# A minibinder against a Staphylococcus aureus helicase-related protein

## The starting design

The starting design was a 94-residue minibinder that laid a strand and a helix against a helicase-related protein from Staphylococcus aureus, possibly a single domain of it. All structures and effects on binding described here were computed, and none was measured.

Target sequence: GDRVLVTTLTKRMAEEMDKYVGRINIKSKYIHSDVDTLERVEILRDLRLGVIDVLVGVNLLREGLDLPEVSLVAILDADKEGF

Starting binder: DEYDYELTYEKKDEDGKTVTVTITETKEGDYVIITITIKREDSDSTITIRIFVKEKLADSVLDALESAFESEEGGLPVFDIILAVLVTVLRKRQ

Modelled complex:
């Protein structure tokens, strides 16, 4: 199956994106800066196994590109205050 | 062998300012990189979205982006753009 990774510049934007995606019944999770290494590994495993379809995170590098299950990585470069 | 695709839209936001949207496509290995740059007239606001997508899905993603930007709605909310792409990828596989 296909998985999606979205990376944002701020924690708030990532949280809002995760909530927005969840409203339309897409299974998603969010990785923020306070997520420890073990939990991060578990969330990435959930993405690989298809427990979630979308992972949203702050400054997630191209980790999703190393996962063959990920079909799309969206990198939002907002070096400004607005959308 | 690198393929360059460029499409430019000019729109008006709710304040009447011109918003220029540039969409480019470049192939990189197993992925297509679609770069969306949104620049407002006289503004220091620039938004860049890079989408790395498997080649088989690139046309569907481009179609979704074109539909979103061809809308006559004011503004170009980044969340709506990202959502359109997500929905396209996830629902097309079903």

The binder's strand 4 paired with the target through backbone hydrogen bonds to Ser71, Val73, Ile75 and Asp77. Its helix 2 covered a largely hydrophobic target surface that included Val4, Val6, Met13, Met17, Tyr20 and Leu72. Each round altered the best design so far, the incumbent, and was compared with it.

## Strand 4 and its surroundings

Round 1 made S45E, which was predicted to boost binding. The binder's loop serine had no steady target contact, whereas glutamate formed a salt bridge with target Lys80. That attraction probably outweighed the like charge of target Asp79 nearby. This design became the incumbent.

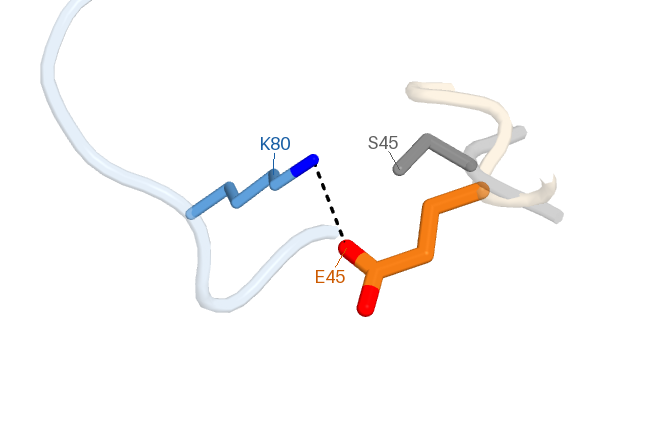
S45E beside target Lys80, with the old side chain gray, the new one orange and target residues blue. Only one of the repeated predictions is pictured each time, with dashes for its possible hydrogen bonds; only those that persist from model to model count as bonds in the text.

In round 2, F52I left predicted binding about the same and was not kept. Isoleucine preserved strand 4's backbone bond to target Val73 and its contact with Ile75, but did not reach target Leu61. The aromatic ring therefore seemed dispensable.

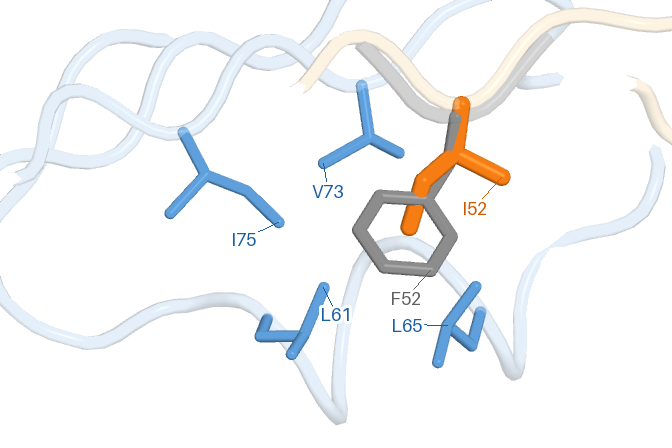
F52I with target Leu61, Leu65, Val73 and Ile75.

Round 3 combined V53I/V78E/D80L, and the calculation disfavored it. Binder position 53 still met target Leu72. On helix 2, however, Glu78 gave up valine's contacts with target Leu76 and Phe83, and Leu80 lost aspartate's hydrogen bond to target Tyr20. Either loss could have been responsible.

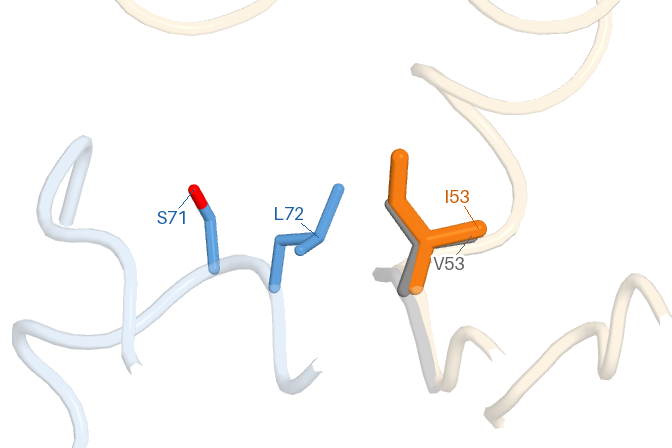
V53I with target Ser71 and Leu72.

V19A/I47V/S71D, in round 4, had no clear effect on predicted binding and was set aside. The smaller side chains at binder positions 19 (strand 2) and 47 (strand 4) both withdrew from target Phe83, although Val47 still met target Ala78. Binder loop position 71 had no steady contact before or after.

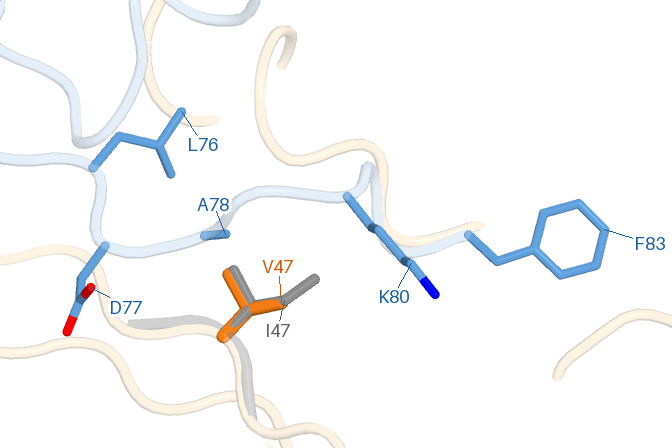
I47V with target Leu76, Asp77, Ala78, Lys80 and Phe83.

## Helix 2 and the neighboring sheet

With R40F/V78A/F79D in round 5, predicted binding was much weaker. Binder Phe79 had nestled among target Met13, Glu16, Met17 and Tyr20. Aspartate lost Met13 and brought a negative charge close to Glu16, plausibly a poor fit for this mostly nonpolar site. Binder Ala78 only grazed target Leu76, and Phe40 on strand 3 lost arginine's contact with target Phe83, so the cost could not be assigned to one change.

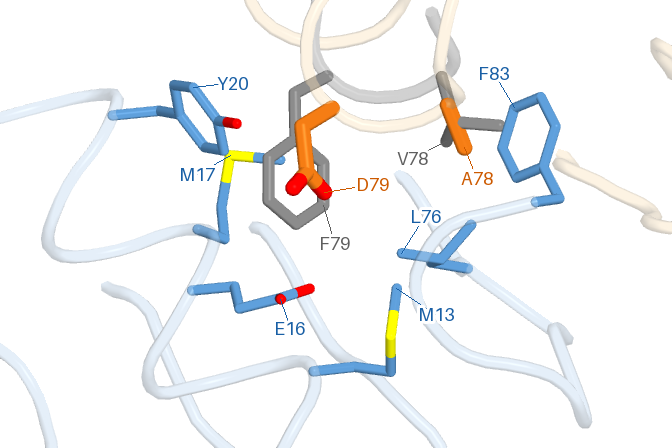
F79D and V78A with target Met13, Glu16, Met17, Tyr20, Leu76 and Phe83.

Round 6 tested F79W alone, and it was predicted to weaken binding. Tryptophan still lay against target Glu16, Met17 and Tyr20 but no longer met Met13. This suggested that the site needed phenylalanine's particular shape, which a larger aromatic ring could not supply.

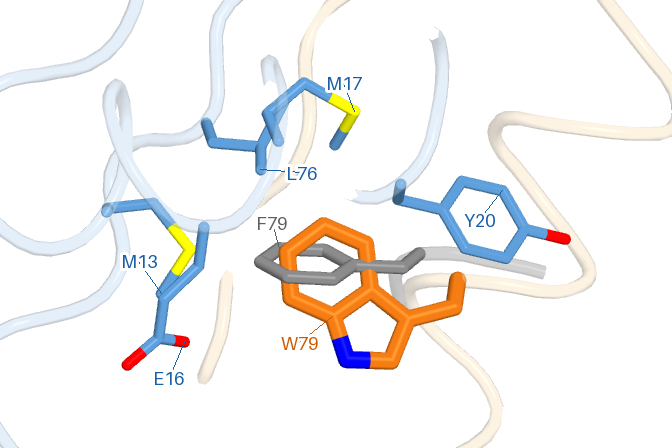
F79W with target Met13, Glu16, Met17, Tyr20 and Leu76.

The calculation disfavored Y31M in round 7. The tyrosine on strand 3 had rested against target Leu65, while methionine found no steady partner. Binder Phe52 also lost target Leu61, and binder Glu45 lost its salt bridge. Equivalent contacts had vanished without penalty in round 2, so these losses did not fully explain the result.

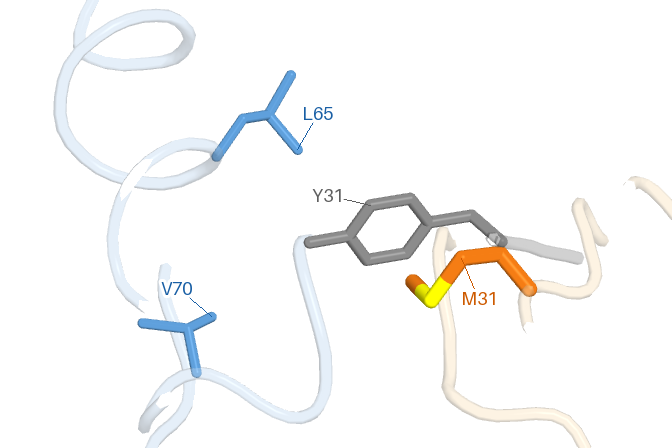
Y31M with target Leu65 and Val70.

Round 8 introduced I82F, which was predicted to diminish binding. The ring kept isoleucine's contacts with target Val6 and Met17 and added Val21, but elsewhere binder Glu45 parted from target Lys80 and binder Arg40 from target Phe83. Extra bulk beneath helix 2 may have shifted how the binder sat.

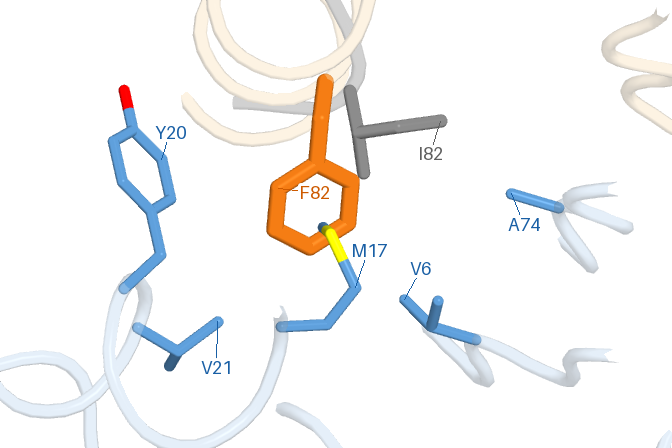
I82F with target Val6, Met17, Tyr20, Val21 and Ala74.

I49K/I51V/L76Y/F79M followed in round 9, and predicted binding was far weaker. Binder Met79 held target Met17 and Tyr20 but lost Met13 and Glu16. On strand 4, Lys49 placed a charged side chain against hydrophobic target Leu76, Val51 retained target Leu72, and Thr48 switched its backbone bond from target Asp77 to Ala78. Binder loop residue Tyr76 made no steady contact. The poorer fit at position 79 and the disturbed strand pairing were both plausible causes.

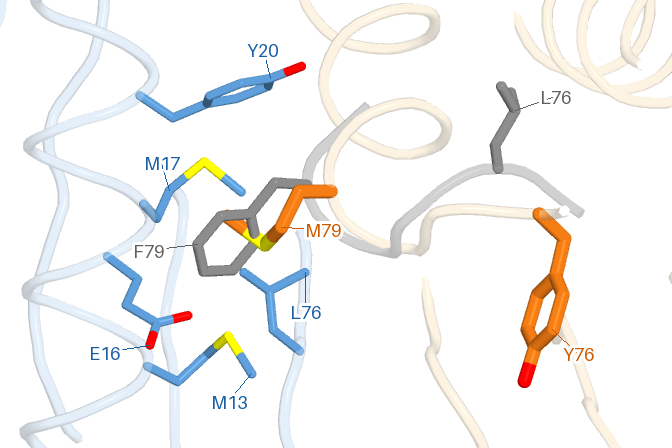
F79M and L76Y with target Met13, Glu16, Met17, Tyr20 and Leu76.

Round 10 brought P77N/V85A/L86I, a set predicted to strengthen binding. On helix 2, Ile86 met target Val4 and Val54 as leucine had, while Ala85 kept only a faint contact with target Leu72. The binder's loop position 77 went from brushing target Phe83 to brushing Tyr20, and binder Arg93 gained a salt bridge with target Asp53. The contacts did not reveal which change helped. All three passed into the new incumbent.

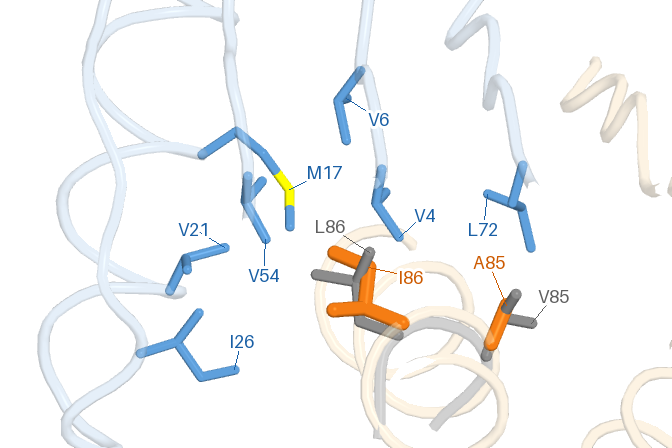
L86I and V85A with target Val4, Val6, Met17, Val21, Ile26, Val54 and Leu72.

In round 11, R40K/I86N/L90F was strongly disfavored by the calculation. Binder Asn86 made only glancing contacts where isoleucine had sat against target Val4 and Val54, and a polar amide probably suited that hydrophobic patch poorly. Binder Phe90 added those same valines to leucine's contacts with target Ile26 and Asp53, and binder Lys40 settled against target Phe83. These gains did not rescue the set, and no change was isolated.

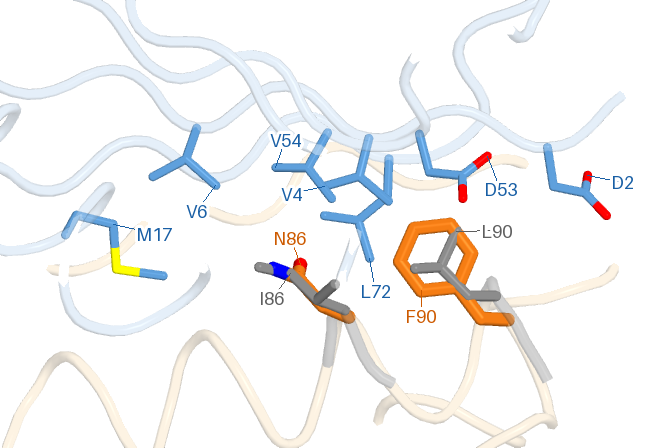
L90F and I86N with target Asp2, Val4, Val6, Met17, Asp53, Val54 and Leu72.

## Strand 4, helix 1 and the periphery

Predicted binding was essentially unchanged by I51L in round 12. Leucine on strand 4 reached target Ala74 as well as Leu72, but binder Val53 lost its own contact with Leu72. The two effects may have cancelled, and the incumbent stayed.

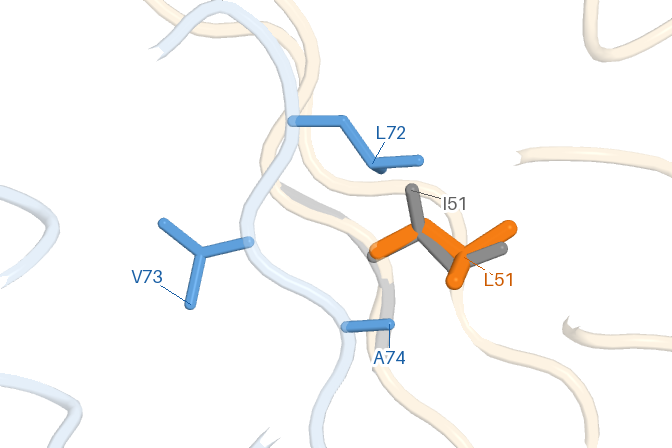
I51L with target Leu72, Val73 and Ala74.

Round 13, S67A, was also neutral in the calculation and was not carried forward. Neither serine nor alanine at this helix 1 position engaged the target steadily.

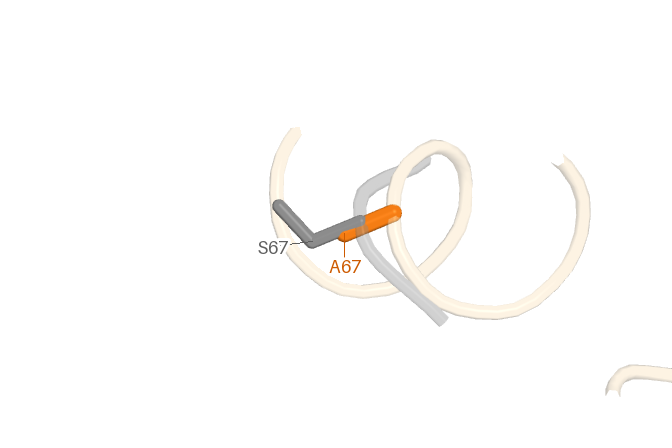
S67A, with no target residue close enough to be drawn.

For I51L/F52I/L57Y/L83G in round 14, predicted binding was stronger. On helix 1, leucine had only skimmed target Asp2 and Ser71, whereas Tyr57 lay against both and hydrogen-bonded to Asp2. Binder Leu51 added target Ala74, binder Ile52 lost target Leu61 and Leu65, and Gly83 on helix 2 gave up most of leucine's contact with target Tyr20 and Ile24.

I51L and F52I had each been neutral alone, which pointed toward the other changes or their combination. The tyrosine's hydrogen bond was a plausible contributor, but it was never tested separately. This design became the incumbent.

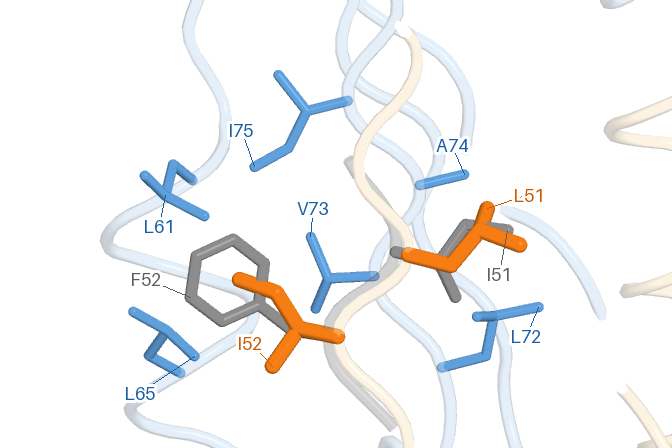
F52I and I51L with target Leu61, Leu65, Leu72, Val73, Ala74 and Ile75.

Round 15 made Q94N, with no appreciable effect on predicted binding. The binder's C-terminal residue had no steady target contact in either form, and glutamine was retained.

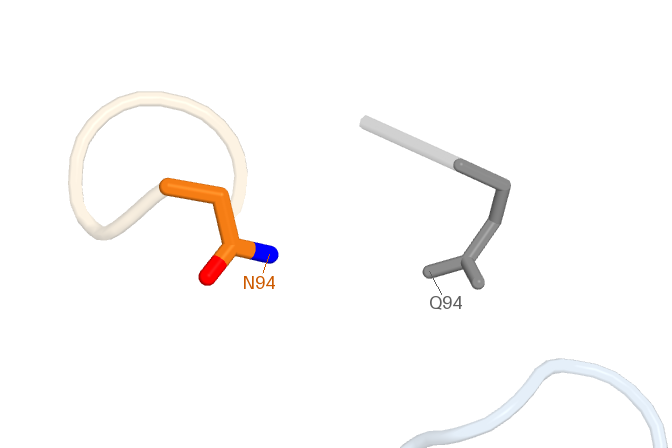
Q94N, with the old binder laid onto the new pose and no target residue close enough to be drawn.

The calculation rated D42E/A68Y/L76V, in round 16, about level with the incumbent, which stayed in place. Binder positions 42 (a loop) and 68 (helix 1) remained without steady contacts. Binder Val76, like leucine before it, only brushed the target loop around Glu81 and Gly82.

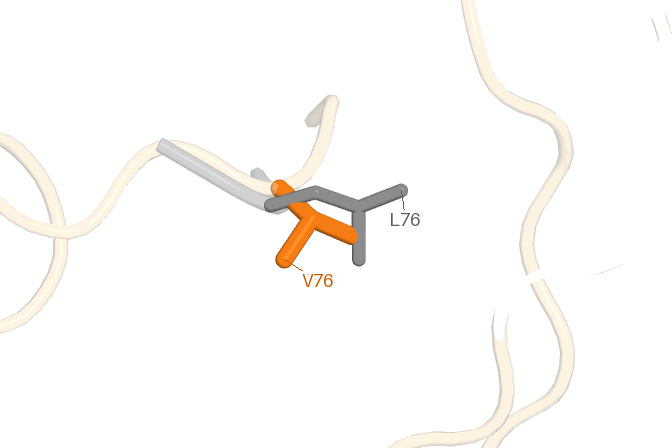
L76V, with no target residue close enough to be drawn.

V53M in round 17 left predicted binding much as it was and was not adopted. Methionine on strand 4 met target Leu72 just as valine had. Other binder residues gained contact with target Phe83, while binder Leu51 and Ile52 lost target Leu72 and Ile75, respectively, perhaps an even trade.

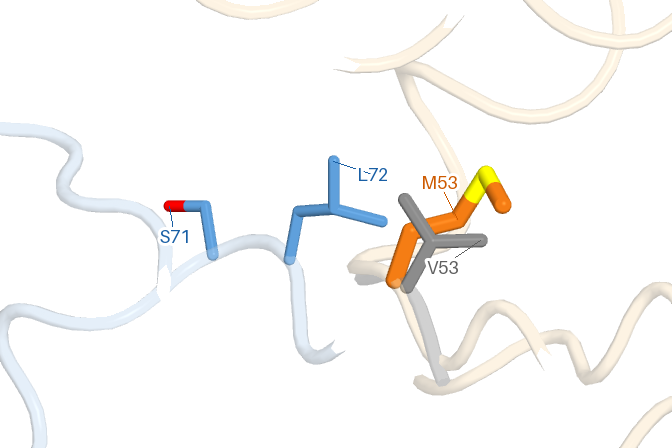
V53M with target Ser71 and Leu72.

## The resulting complex

The best design overall came from round 14 and carried S45E/I51L/F52I/L57Y/P77N/L83G/V85A/L86I. Its predicted binding was much stronger than that of the starting design, and its interface was modelled with confidence.

Best binder: DEYDYELTYEKKDEDGKTVTVTITETKEGDYVIITITIKREDSDETITIRLIVKEKYADSVLDALESAFESEEGGLNVFDIIGAAIVTVLRKRQ

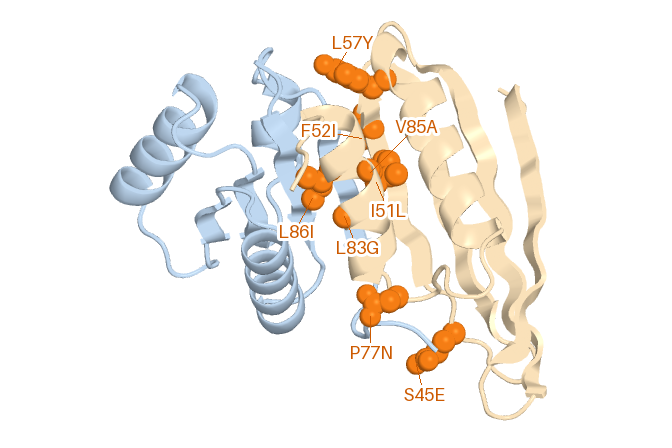
The whole final complex, with the target pale blue, the binder pale orange and side chains that differ from the start shown as orange spheres.

## What this target wants

The predictions favored a binder that paired its strand 4 backbone, at positions 48, 50, 52 and 54, with target Asp77, Ile75, Val73 and Ser71. Binder positions 51 to 53 accepted more than one hydrophobic side chain each.

Helix 2 appeared more selective. Phenylalanine was preferred at binder position 79, against target Met13, Glu16, Met17 and Tyr20, and every design that replaced it lost the Met13 contact and was predicted to bind more weakly. Isoleucine was preferred over phenylalanine at binder position 82. The favored designs also kept aliphatic residues at binder positions 78, 86 and 90, although the evidence there came from combined changes.

At the rim, the predictions favored binder Glu45 opposite target Lys80. With less certainty, they supported binder Asp80 bonded to target Tyr20 and binder Tyr57 bonded to target Asp2.

The calculations argued against larger rings at binder positions 79 and 82, against methionine in place of binder Tyr31, and against sets that put charged or polar side chains into the hydrophobic contacts at binder positions 49, 78, 79 or 86. Changes confined to residues with little or no target contact mostly made no predicted difference, except where the new side chain found a partner, as Glu45 did.